How does a small protein grip a long, oily groove whose rims are crowded with charge? That is the problem posed by this site on an SRPBCC family protein from Paracoccaceae, approached here with a helical minibinder. Every structure and effect on binding below is a model's prediction, at best a reasonable guess, and none has been measured.

Target: MKFSASQEIGLPASIVFSKLTDFEAFERLAMRRDVVVVRRDRLPAPGVGASWDVDFDYRGKPRSLMVEVQELRPTDFLGVLGRIGGFEVTLEMSPQDMGSGRSRLGVQMDVKPRSLSARFLLNSIRFGKKGLERRFARRIADFCRGLERWHKTGVSPWQ

Starting binder: EEPLTAEEFIYILFYKFFNFVLGLYVEEDDELANMSPGEREEKFRRYMRKRAKFIKRRYFGIDD

Co-folded model of the target and the binder:
């Protein structure tokens, strides 16, 4: 099941890409995201193959996901794999310069079931796909506005 | 191990996976930015206790 969104950002693609690829912030900021993050790989620097276990509670239940960087092309492409229950989710992000210090962020998401229960669940979710597409686009737009705001102020909320 | 519900999957996808990959640019982060240094230190200590408990449970099989 595929989702696509595109959003203009008042920042150069290089700045957008640097924020998207700040992988060292993932563990530093886990408290803000209400998750526990543990790095899985032993790479000397973050890049392709960097991966994390991400654990949290959902209504008293322990839940987890895994994240792995699959592709990284400075400054125009980041591909990430997530594993969430019986699903594999790919998220592909493509900042592209538009000139005058502006860029456009293209985002592609693909939700693939990898278990029988995930296939059943995906079928039930499909009937609400239009609502999910609107939510996806809104989350990407909110991210882009938040990125502009953070860059403008220069202040990390975790100081 | 318990299968996800539709609600759980959507929550995890849009609020855990996206927040992790897209970073700290969501509105809830502004609330935390307004904490005093003392409030942030207390939240950090609670996080570190949670992290230690999780590591014990997941990687060492210890459940306290």

Mutations are always in the binder, and each trial is compared with the current lead, initially the starting design.

What comes of E to K at position 31, K to F at 43 and F to R at 54? E31 has no steady partner, K43 touches target M31, and F54 rests on target V36, V38 and D55. Predicted affinity rises, and this becomes the current lead. R54 forms salt bridges with target D53 and D55, K31 makes a backbone hydrogen bond with target R32, and F43 meets target D34. Matching the acidic strand plausibly helps, though no mutation is isolated.

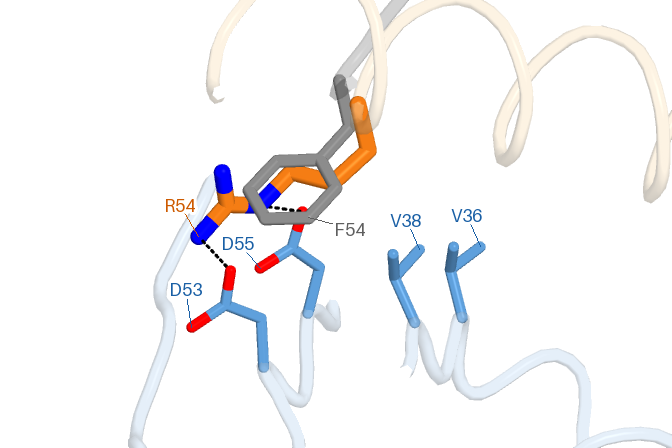
F to R at position 54 near target V36, V38, D53 and D55, with the old side chain gray, the new one orange and target residues blue. Dashes in these pictures mark polar contacts in a single prediction; the text follows the consensus of the predictions, so the two can differ.

What about Y to N at position 15 with V to F at 26? Y15 lies against target R139, and V26 grazes target R33. The modelled interaction is about the same, so the lead stays. N15 hydrogen-bonds to R139 and F26 leans on it, perhaps an even exchange.

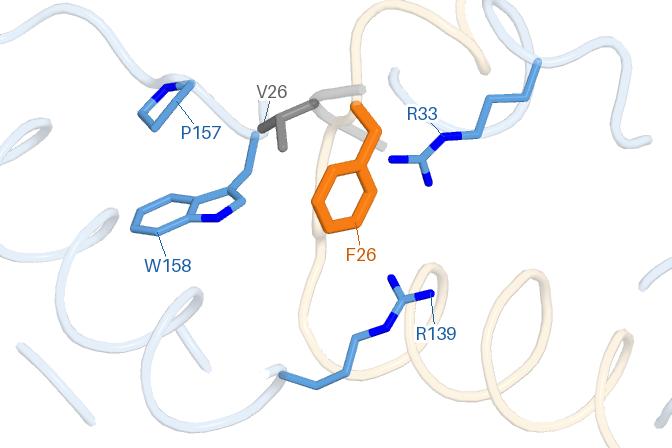
V to F at position 26 near target R33, R139, P157 and W158.

How do D to E at position 30 and K to N at 50 fare? D30 pairs with target R32, and K50 with target D34. The variant is predicted to bind far more weakly and is dropped. Neither replacement finds a steady partner, and binder K31 loses its hydrogen bond. The lost salt bridges are a likely cause; even a mutation that keeps the charge changes its reach.

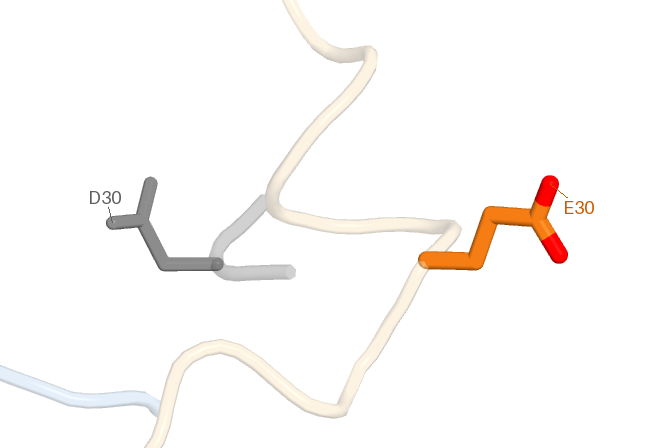
D to E at position 30, with the old binder overlaid on the new pose.

What follows from L to E at position 24 and L to F at 32? L24 contacts target R139 and F143, while L32 touches target R32. Predicted affinity falls, and the lead is unchanged. F32 keeps its partner, but E24 only skims the surface, suggesting that a carboxylate poorly replaces the nonpolar contact with F143.

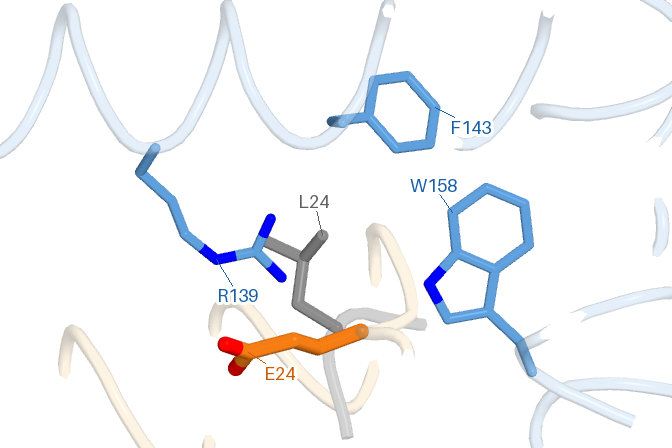
L to E at position 24 near target R139, F143 and W158.

Where do E to V at position 8 and L to K at 13 take the design? E8 forms salt bridges with target K61 and R63; L13 sits against target I84, V89 and M109. A much weaker binder is expected, and it is set aside. The model cannot place it reliably. Removing salt bridges or putting charge into an oily pocket could each be responsible.

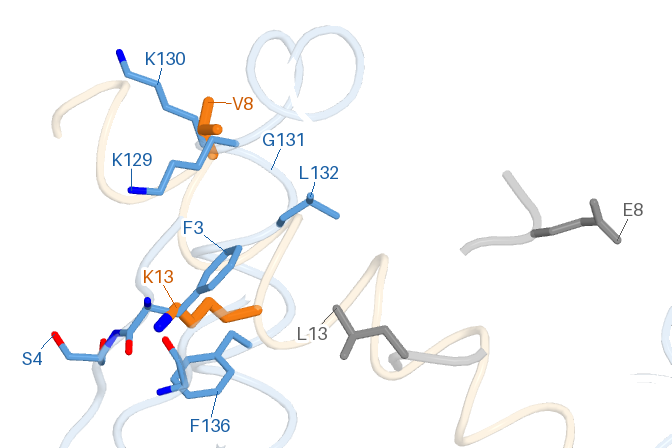
L to K at position 13 and E to V at 8, overlaid on the earlier pose near target M109, K129, L132 and F136.

What happens with L to I at position 4 and F to Y at 17? L4 touches target R63 and I84, and F17 nestles among target V67, V80, I84, V89 and L91. The modelled interaction gets weaker, so neither is kept. I4 makes only glancing contact, while Y17 hydrogen-bonds to the target backbone at V80, G82 and V89. Those bonds may not repay the cost of burying a hydroxyl, or the looser position 4 may be to blame.

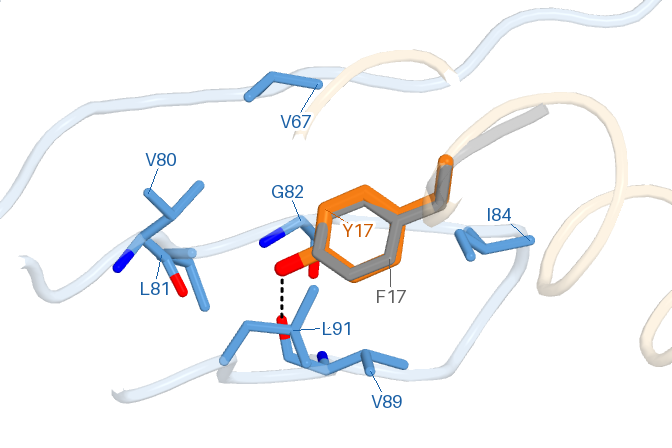
F to Y at position 17 near target V67, V80, G82, V89 and L91.

And F to Y at position 9 with I to T at 55? F9 fits among target I84, F87, V111 and I125, and I55 touches target V38. This variant is predicted to bind more weakly and is discarded. Y9 retains only F87, and T55 scarcely reaches V38. The pocket at 9 may suit a plain ring better than a polar-tipped one.

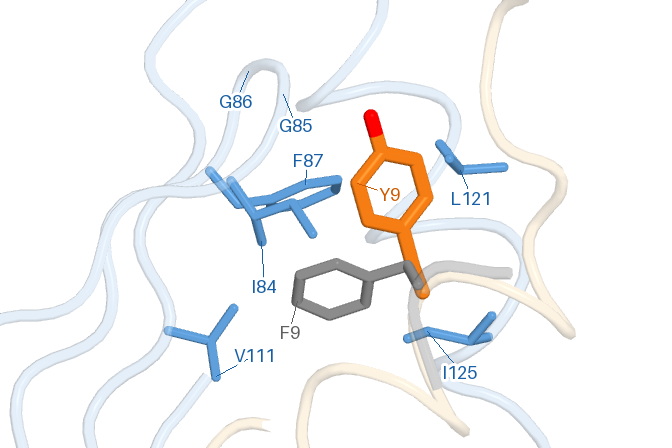
F to Y at position 9 near target I84, F87, V111 and I125.

What does A to E at position 6 do alone? A6 touches target I125. Predicted affinity holds level, and the lead stands. E6 keeps that contact and hydrogen-bonds to target S124, a bond that may be worth little where water competes.

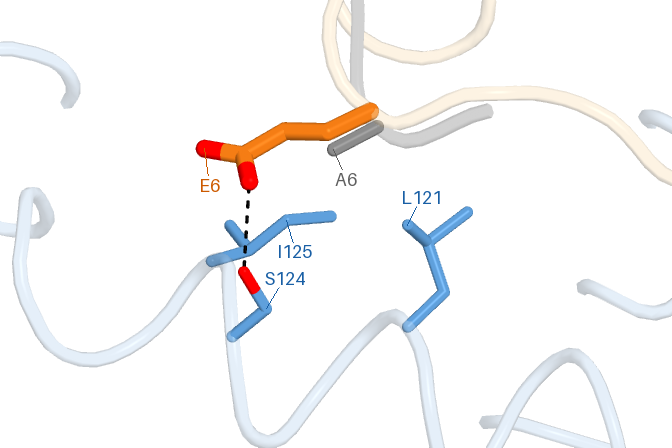
A to E at position 6 near target L121, S124 and I125.

How about V to L at position 26? V26 only brushes target R33. The modelled interaction hardly changes, so valine stays. L26 merely grazes target R33 and R139. As with phenylalanine earlier, extra bulk here seems to earn little.

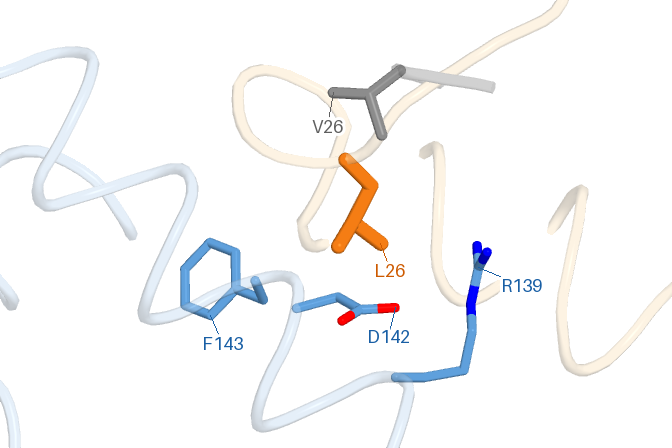
V to L at position 26, with the old binder overlaid on the new pose, near target R139, D142 and F143.

What is the effect of F to L at position 14? F14 contacts target L132, R135 and F136, and its backbone hydrogen-bonds to target R139. The variant is expected to be a stronger binder and becomes the current lead. L14 keeps all of these except F136. The contacts do not explain the gain, though a smaller side chain might seat the helix more comfortably.

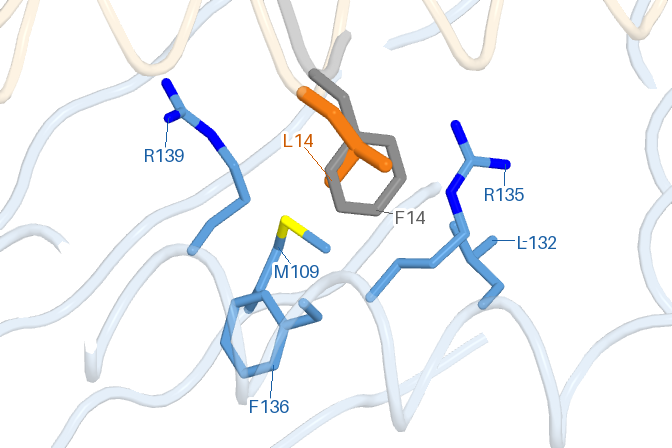
F to L at position 14 near target L132, R135, F136 and R139.

What results from L to A at position 24 and Y to W at 25? L24 now touches target F143, and Y25 lies on target L29, A30 and R33. The modelled interaction gets stronger, and both mutations are carried forward. A24 keeps F143, reaches target W158 and makes a backbone hydrogen bond to target R139. W25 adds target V35, and binder E28 gains a backbone hydrogen bond to R33. A small residue beside a broad ring may let the loop settle closer.

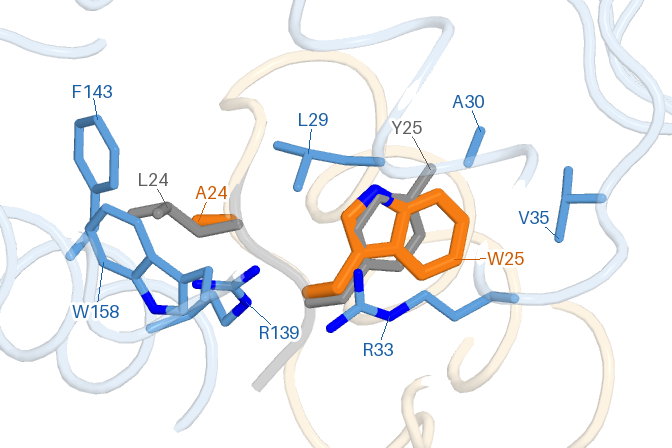
Y to W at position 25 and L to A at 24 near target L29, R33, V35, R139, F143 and W158.

How does the lead respond to E to S at position 8, L to Y at 13 and K to N at 31? E8 pairs with target K61 and R63, L13 occupies its oily pocket, and K31 runs along target R32 to D34. Predicted affinity falls sharply, and the mutations are dropped. No dependable binding arrangement emerges. Positions 8 and 13 have again changed together, so either could matter, as could 31.

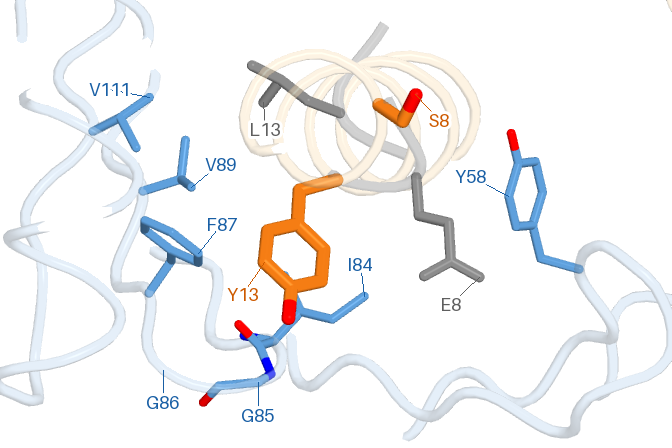
L to Y at position 13 and E to S at 8 near target Y58, I84, F87 and V89.

What about E to L at position 2 and F to A at 20? E2 forms a salt bridge with target K61, while F20 is surrounded by target F26, A30, V37, W52, V54 and V67. The variant is predicted to bind much more weakly, leaving the lead in place. L2 loses the salt bridge, and A20 reaches only F26. An emptied pocket is probably the larger cost.

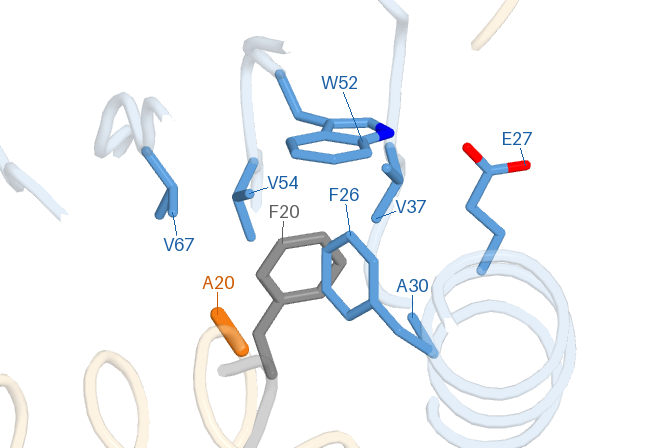
F to A at position 20 near target F26, V37, W52, V54 and V67.

What comes of I to V at position 10 and I to R at 55? I10 skims target L132 and R135, and I55 rests on target V38. Predicted affinity is about the same, and the lead is retained. V10 touches L132 and R55 still touches V38, presumably through its carbon chain.

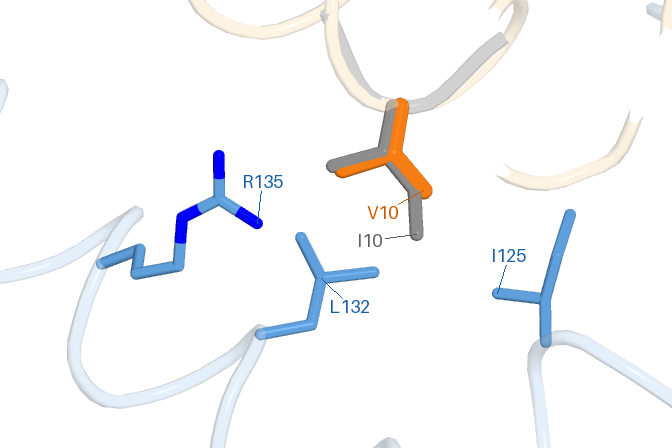
I to V at position 10 near target I125, L132 and R135.

How do F to L at position 9 and E to P at 28 play out? F9 fills the pocket around target F87, and the backbone of E28 hydrogen-bonds to target R33. The modelled interaction gets far weaker, so both are rejected. L9 touches only target F87 and L121, and P28 has no steady partner. Leucine may underfill the pocket, while proline may distort the loop.

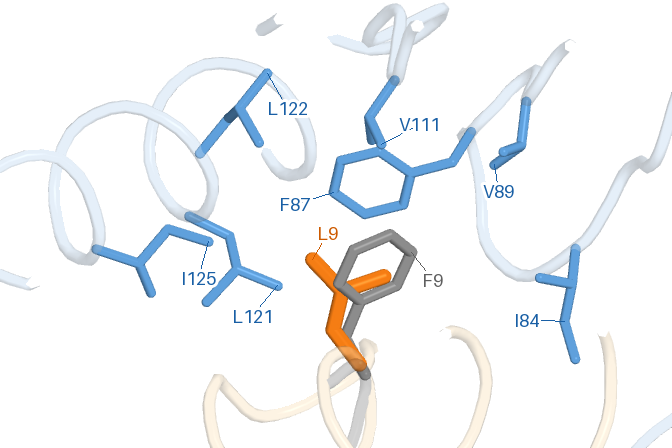
F to L at position 9 near target I84, F87, V111, L121 and I125.

What happens with K to Q at position 16, E to P at 27 and A to R at 52? K16 lies on target F56, and the other two lack steady contacts. A weaker binder is expected, and the lead stays. Q16 keeps F56, P27 grazes target R33 and P157, and R52 finds no partner. Binder E28 loses its hydrogen bond, hinting again that proline disturbs this loop.

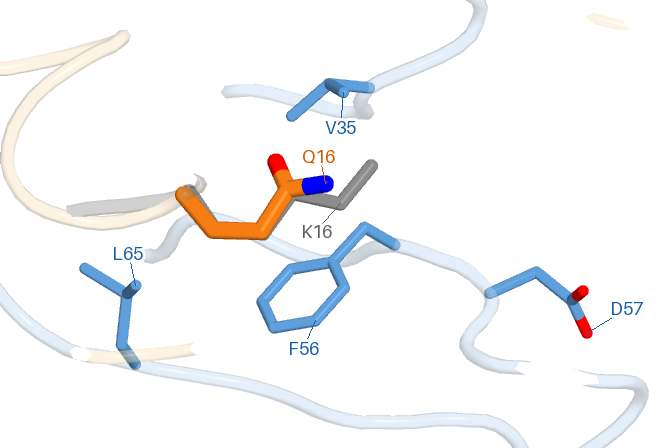
K to Q at position 16 near target V35, F56, D57 and L65.

The best design overall carries L14, A24, W25, K31, F43 and R54. It is predicted to bind far more tightly than the start, with a confidently modelled interface.

Final binder: EEPLTAEEFIYILLYKFFNFVLGAWVEEDDKLANMSPGEREEFFRRYMRKRAKRIKRRYFGIDD

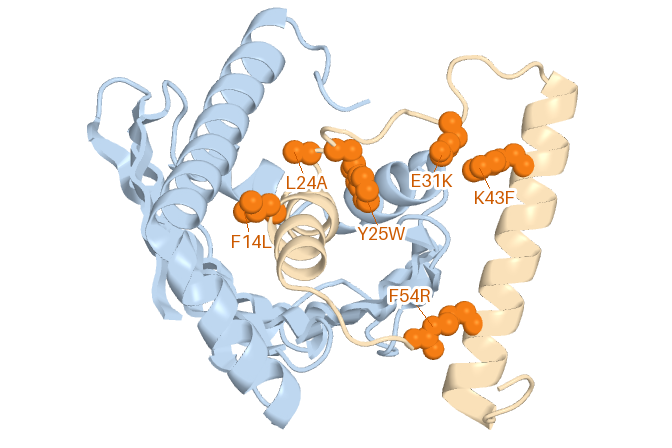
The final complex, with the target pale blue, the binder pale orange and side chains that differ from the start as orange spheres.

For this target, the predictions favor a first helix that fills the groove with nonpolar side chains: binder F9, L13, F17, F18 and F20, with leucine preferred to phenylalanine at 14. In the loop, they favor small A24 beside broad W25. At the rims, they favor complementary charges: binder E8 facing target K61 and R63, D30 facing R32, K50 facing D34, and R54 facing D53 and D55. Binder positions 6, 10, 15 and 26 appear tolerant of the swaps tried. Although mostly tested in combination, the changes to avoid are polar groups in the oily pockets, smaller side chains at 9 or 20, broken salt bridges at 8, 30 or 50, and proline at 27 or 28.